Side-chain replacements in a minibinder for WhiB

The target is the Streptomyces transcriptional regulator WhiB.

Target sequence: MTAALHDLMTRTEGLSCRTDPEPFFSPNATDRQYAARQCHACPLLLACQHHALATGEQHGVWGGVDFEARAMGCGTERGYQIHIRRKESICPRCQSAHDEAVEANRRQLLAEAHRAGGTTRGYWMHRRLGEEACVKCKRAQARKSKERRERAHAGVVVLPSSDPLNGPQGPVQRLPLAA

Starting binder sequence: SKEEELEKLQKELEIAIENLEDTLEDARDPYYDTDIDQQILRDAFLNPDSKLSDEEKEAVLRSIFDKYTLPEDDFKGYVRFLKSFKEKEEKILS

Predicted complex (target, then binder):
Amino acid sequence: MTAALHDLMTRTEGLSCRTDPEPFFSPNATDRQYAARQCHACPLLLACQHHALATGEQHGVWGGVDFEARAMGCGTERGYQIHIRRKESICPRCQSAHDEAVEANRRQLLAEAHRAGGTTRGYWMHRRLGEEACVKCKRAQARKSKERRERAHAGVVVLPSSDPLNGPQGPVQRLPLAA
Amino acid sequence: SKEEELEKLQKELEIAIENLEDTLEDARDPYYDTDIDQQILRDAFLNPDSKLSDEEKEAVLRSIFDKYTLPEDDFKGYVRFLKSFKEKEEKILS
């Protein structure tokens, strides 16, 4: 801590980090998020943040920034993988980053499927995104199911009737064994 | 003969598992290792040396269906198929 920051903190009343210090260096990311929110009202916000950056702080919350999460790379796919490797709870920021990357990849696969005029892979990506498959992807899945059924000569029935009946809540897909 | 009946019954199981593997191939995702998931299915259901209980085999099926977001009705169909397969196998061997 620089002498200037130390003097300012000593002379400044009502600092949340002095009255409620435990969240600022907590091992719990939720506690540090709470602490970071308290810094936004602090008159020393920028001075504290600049001190932490200048000294290379890797722990705690300084000037609204969670330097522990920053050093770990939280909020990124890399941070997600580090949590997995350490066999620890995945923090909310890392979970969100992972979920966004997965969705972005699946949206890219859909764009490729639609450019190709609809594919079975596109049909399954629609389902994973929790959405109704487009007509082109439904048609591709229906054709694949028919081909699969014809190769099997309908020899094994896993479920009653294998014919698709209607849209995404109905006959849009063939049962696996009927293929 | 009993041997011919068992071979036909085993062939039905092989077709059911192959259809599921083919569905996983169509539903392949860069975030999954589909080759491993297909091998897990073959090891659980088609490997004669499998040590898995019926409950463990159903858990394998549940896990695959959840991972790939496969329809619940298809899962129930596979469970019914496996129970029917077991009953028919027991009748042939009795």
């Amino acid at each position: 801590m620089t002498a200037a920051l130390h003097d300012l903190m000593t002379r400044t009343e009502g600092l949340s980090c002095r009255t409620d210090p435990e969240p600022f260096f907590s091992p719990n990311a939720t506690d540090r998020q709470y602490a970071a929110r308290q810094c936004h009202a602090c008159p020393l916000l920028l001075a504290c943040q600049h001190h932490a950056l200048a000294t290379g702080e890797q722990h705690g919350v300084w000037g609204g920034v969670d330097f522990e999460a920053r050093a770990m790379g939280c909020g990124t796919e890399r941070g997600y993988q580090i949590h997995i490797r350490r066999k620890e709870s995945i923090c909310p920021r890392c979970q969100s980053a992972h979920d966004e990357a997965v969705e972005a990849n699946r949206r890219q696969l859909l764009a490729e499927a639609h450019r190709a005029g609809g594919t079975t892979r596109g049909y399954w990506m629609h389902r994973r995104l929790g959405e109704e498959a487009c007509v082109k992807c439904k048609r591709a899945q229906a054709r694949k199911s028919k081909e699969r059924r014809e190769r099997a000569h309908a020899g094994v029935v896993v479920l009653p009737s294998s014919d698709p009946l209607n849209g995404p809540q109905g006959p849009v897909q063939r049962l696996p064994l009927a293929a | 003969s009993k041997e011919e009946e068992l071979e036909k019954l085993q062939k039905e199981l092989e077709i059911a598992i192959e259809n599921l593997e083919d569905t996983l191939e169509d539903a392949r995702d860069p975030y999954y290792d589909t080759d491993i998931d297909q091998q897990i299915l073959r090891d659980a259901f088609l490997n004669p040396d499998s040590k898995l209980s019926d409950e463990e085999k159903e858990a394998v099926l549940r896990s695959i269906f959840d991972k790939y977001t496969l329809p619940e009705d298809d899962f129930k169909g596979y469970v019914r198929f496996l129970k029917s397969f077991k009953e028919k196998e027991e009748k042939i061997l009795s």

All structures and effects on binding described here are computed predictions, not laboratory measurements.

Each variant is made from and compared with the template, the best design so far. The first carries E12Q/D26A in binder helix 1, where E12 rests against target V156, and D26 touches target T120 and forms salt bridges with K144 and R148. The pair is predicted to be deleterious. No reliable binding geometry emerges; lost charge pairing is a plausible cause, but the effects of the replacements cannot be separated here.

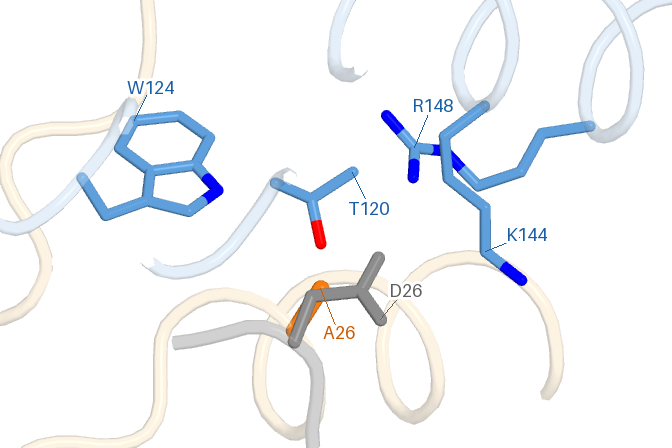
D26A, with the old side chain in gray, the new one in orange, and target T120, W124, K144 and R148 in blue. Here and below, any dashes link polar atoms that lie close in one sampled model; some don't hold up in repeat predictions, and the text doesn't count them.

D26N alone changes the aspartate that pairs with target K144 and R148. The modelled interaction gets weaker, and the binder's placement is uncertain. Asparagine is similar in size but uncharged, which suggests that the charge itself matters.

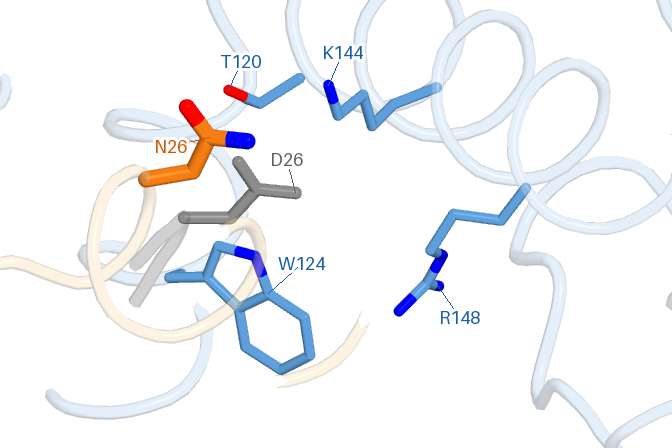
D26N with target T120, W124, K144 and R148.

D73M replaces a helix 4 residue that grazes target L159. It is predicted to be neutral. The methionine meets target R174, and binder T69 gains contact with target R128, apparently to little effect. The template keeps D73.

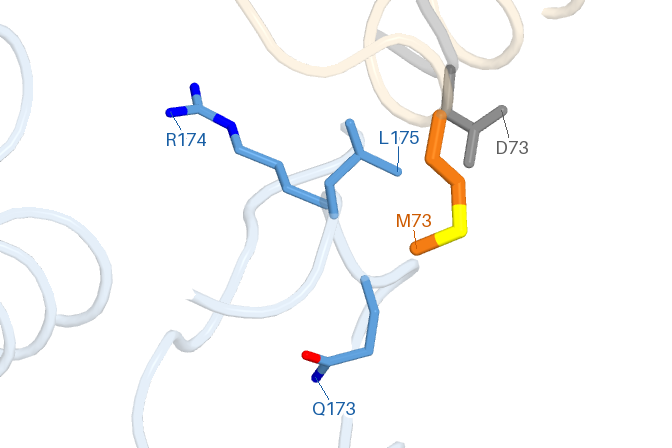
D73M beside target Q173, R174 and L175.

D29S/L70M alters two binder loop residues: D29 forms salt bridges with target R106 and R128, and L70 lies against target W124. This variant comes out behind in the prediction, with no dependable arrangement of the complex. Either replacement could be responsible.

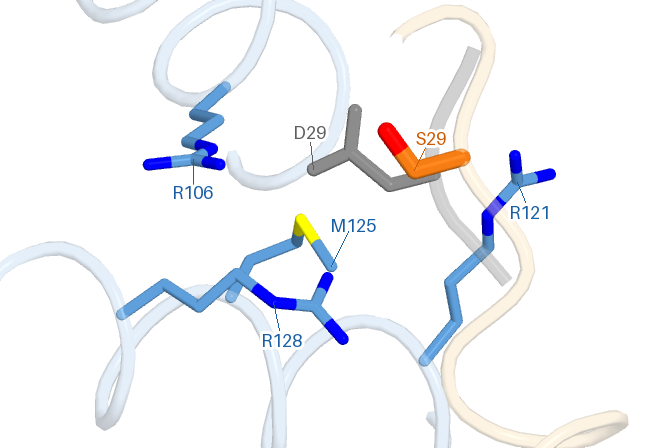
D29S overlaid on the template's pose, with target R106, R121, M125 and R128.

D26V/Y78I replaces the acidic partner of target K144 and R148, along with a helix 4 tyrosine that contacts target V158. Predicted binding weakens, and the model cannot place the binder with confidence. Valine cannot form salt bridges, consistent with the result for D26N, though Y78I may contribute.

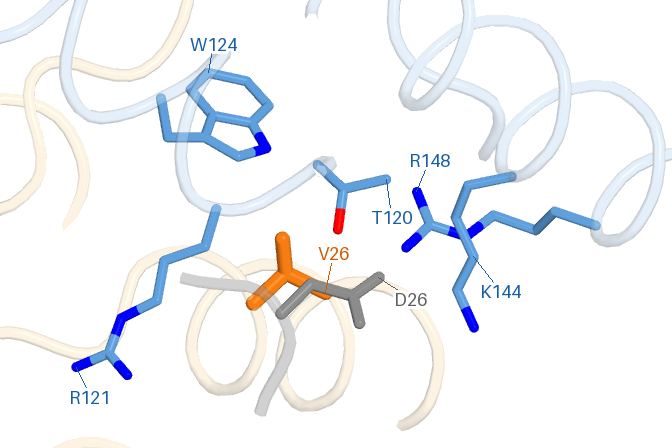
D26V among target T120, R121, W124, K144 and R148.

D29Y puts an aromatic ring in place of the carboxylate that bridges target R106 and R128. The replacement is predicted to be deleterious. Its contacts cannot be assigned, but the tyrosine hydroxyl is probably a poor substitute for a negative charge.

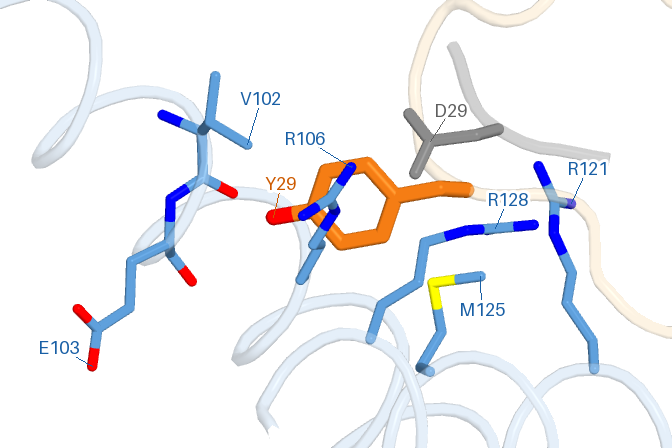
D29Y overlaid on the template's pose, near target R106, R121, M125 and R128.

D29W exchanges the same partner of target R106 and R128 for tryptophan. The modelled interaction gets weaker, leaving no well-defined complex. Aromatic rings can stack on arginine, but that seems not to compensate for the salt bridges here.

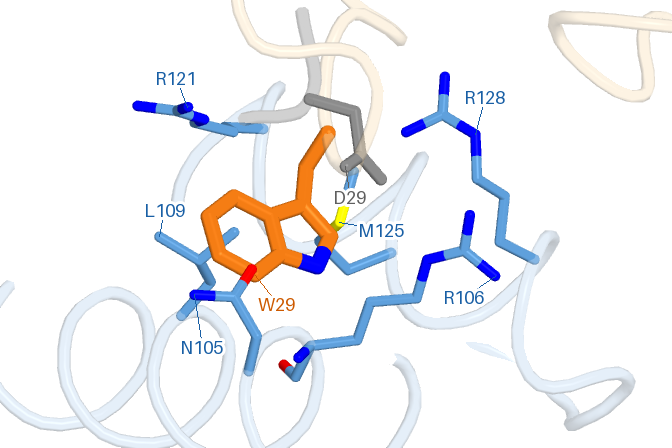
D29W overlaid on the template's pose, near target R106, L109, M125 and R128.

A16V enlarges a helix 1 residue that only brushes target V158. The variant comes out far ahead in the prediction and becomes the template. The binder shifts: V16 packs against target P160, binder E12 and I15 against target V157, and binder N19 against target L159. The added nonpolar bulk probably helps seat the helix along this hydrophobic target loop.

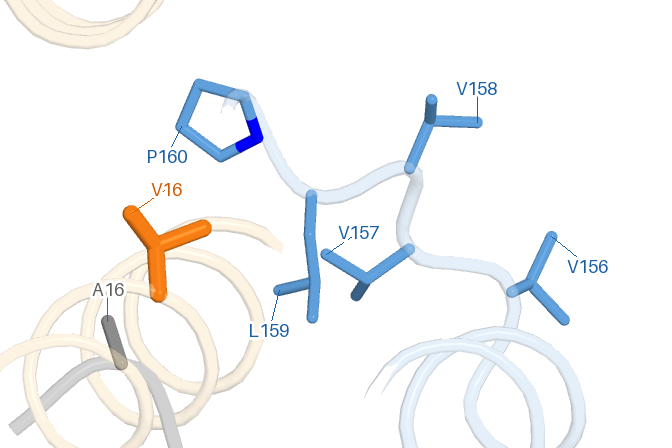
A16V alongside target V156 through P160.

D29G removes the side chain that pairs with target R106 and R128. It is predicted to be strongly deleterious, and no trustworthy placement remains, even with V16 present. Glycine may loosen the binder loop, but loss of charge is the feature shared with serine, tyrosine and tryptophan at this position.

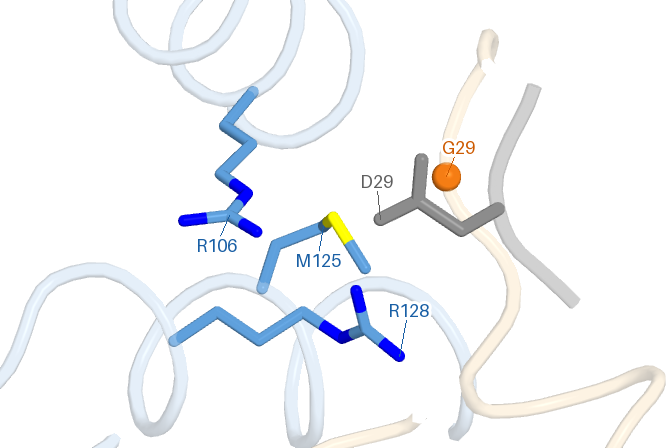
D29G with target R106, M125 and R128.

Y32N/D74N changes a loop tyrosine that hydrogen-bonds to target R106 and leans on R128, and a helix 4 aspartate that contacts target S161 and hydrogen-bonds to S162. The modelled interaction gets stronger, and both replacements enter the template. N32 hydrogen-bonds to target R128, while N74 only skims target S161 and P164. Elsewhere, binder P30 moves from target L109 to N105, binder Y31 reaches target A101, and binder E25 gains a backbone hydrogen bond with target R121, while binder I15 and D22 each give up some contact. The binder loop may fit better, but neither replacement can be credited alone.

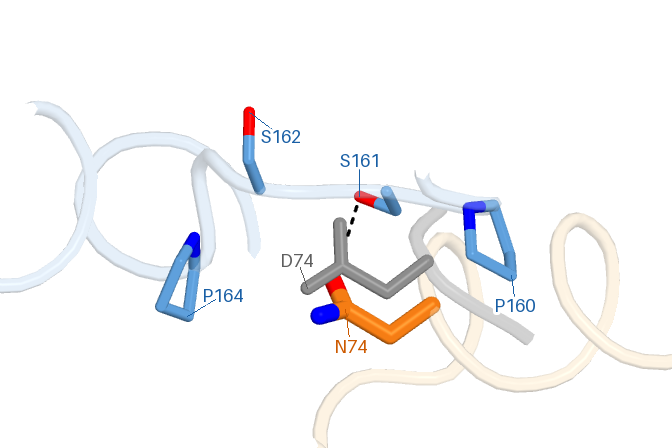
D74N with target P160, S161, S162 and P164.

T23I replaces a helix 1 threonine that sits against target W124 and hydrogen-bonds to R148. The prediction is essentially unchanged, so T23 stays. Isoleucine packs against both target residues, perhaps offsetting the lost hydroxyl, while the backbone bond between binder E25 and target R121 disappears.

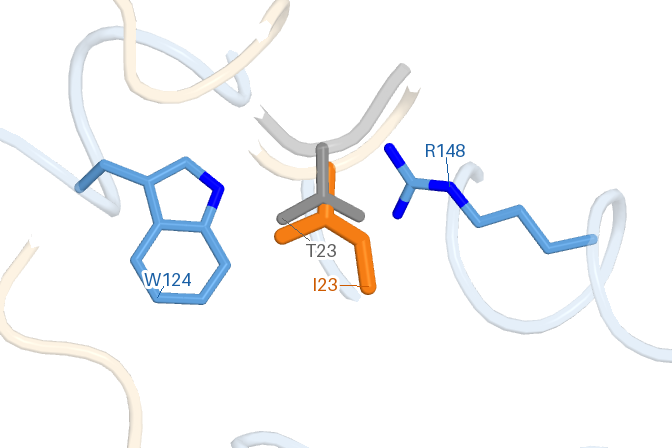
T23I with target W124 and R148.

Y68W/Y78D replaces a helix 3 tyrosine in marginal contact with target R128 and the helix 4 tyrosine that now rests on target P160. The variant comes out behind in the prediction. W68 gains packing and a backbone hydrogen bond with target R128, but D78 has no lasting partner. The binder shifts, making new contacts through N19 and N74 while its E12 and V16 leave target V157 and P160. Disturbed packing on that hydrophobic loop may explain the result, although neither replacement is isolated.

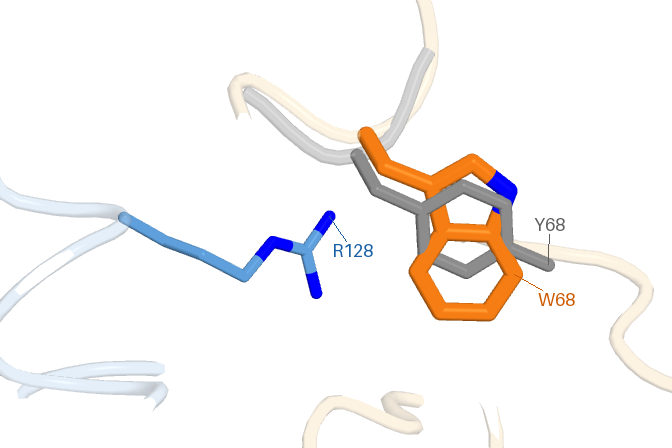
Y68W beside target R128, with the old binder overlaid on the new pose.

P30H replaces the loop proline lying against target N105. The modelled interaction gets much weaker, and the binder's position becomes uncertain. Proline's rigidity may hold its neighbours D29 and Y31 in place, or histidine may simply fit poorly.

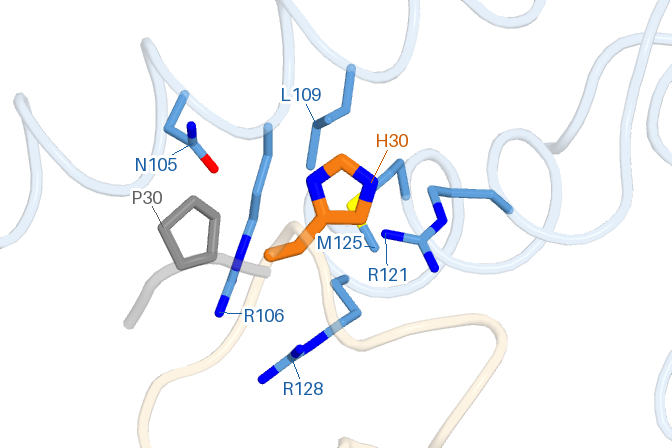
P30H overlaid on the template's pose, near target N105, R106 and L109.

N32D gives a negative charge to the loop residue that hydrogen-bonds to target R128. It is predicted to be beneficial and is carried into the template. The hydrogen bond becomes a salt bridge, and the binder shifts so that its D22 and D29 pack against target R148 and R106, respectively. Since the side chain hardly changes in size, charge complementarity is the likely reason.

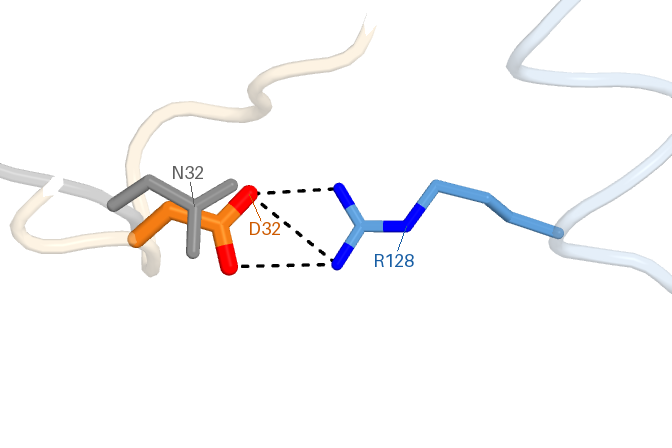
N32D with target R128.

T23I is made again on this template, where the threonine still contacts target W124 and hydrogen-bonds to R148. The variant comes out level in the prediction and is not kept. Isoleucine again packs on both, and binder N19 meets target L159. Binder D22 loses its salt bridge to target K144 and trades packing on R148 for a backbone hydrogen bond. Gains and losses may cancel.

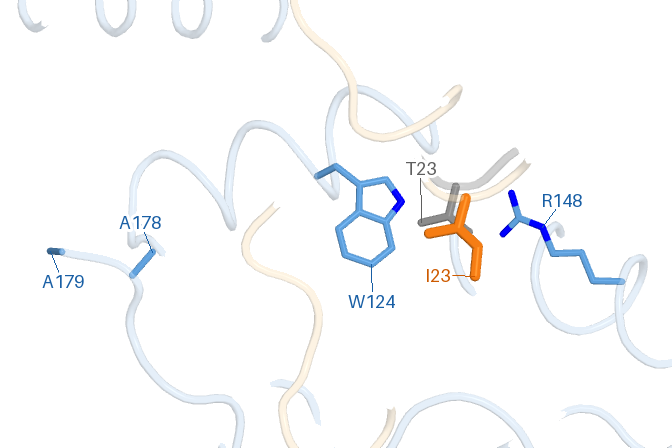
T23I with target W124, R148, A178 and A179.

D73R reverses the charge of a helix 4 residue now in slight contact with target S162. The replacement is predicted to be neutral, and the template stands. Arginine finds no steady partner, suggesting a peripheral position. Binder D22 loses its salt bridges to target K144 and R148; the contacts do not explain why this costs so little.

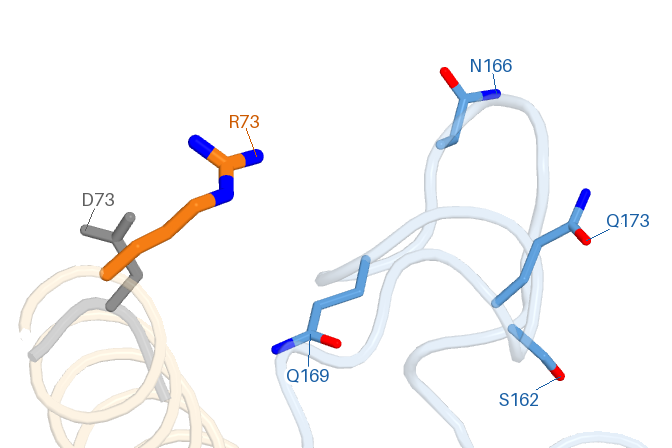
D73R with target S162, N166, Q169 and Q173.

N19I replaces a helix 1 asparagine that scarcely reaches target R148 and L159. The modelled interaction stays about as strong, so N19 is retained. Isoleucine packs against both, and binder T23, N74 and Y78 meet target L165, while binder D22 stops packing on target R148. Added nonpolar contact appears to offer no net advantage here.

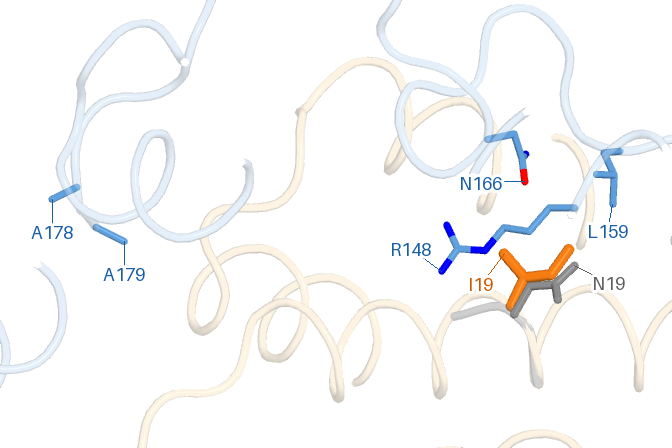
N19I with target R148, L159, N166, A178 and A179.

The best design overall carries A16V/Y32D/D74N. It comes out far ahead of the start in the prediction, with a confidently modelled interface.

Final binder sequence: SKEEELEKLQKELEIVIENLEDTLEDARDPYDDTDIDQQILRDAFLNPDSKLSDEEKEAVLRSIFDKYTLPEDNFKGYVRFLKSFKEKEEKILS

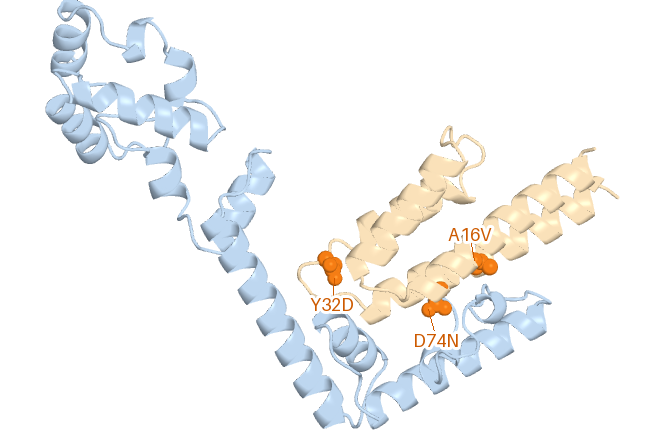
The final complex, with the target in pale blue, the binder in pale orange, and side chains that differ from the start as orange spheres.

The predictions favor a binder that meets this target's basic residues with carboxylates: D26 facing target K144 and R148, D29 bridging target R106 and R128, and D32 pairing with target R128. They also favor keeping binder P30 against target N105. Binder Y31, on the target helix from H98 to N105, and binder A27, L70 and P71, around target W124, supply further packing, though none is tested alone.

On the target's hydrophobic loop, the predictions favor valine over alanine at binder position 16, which joins Y78 against target P160. Binder positions 19, 23 and 73 tolerate the replacements tried without predicted gain. The changes to avoid are removing the charge of D26 or D29, putting histidine in place of P30 and, less certainly because it is only changed in pairs, giving up the ring of Y78.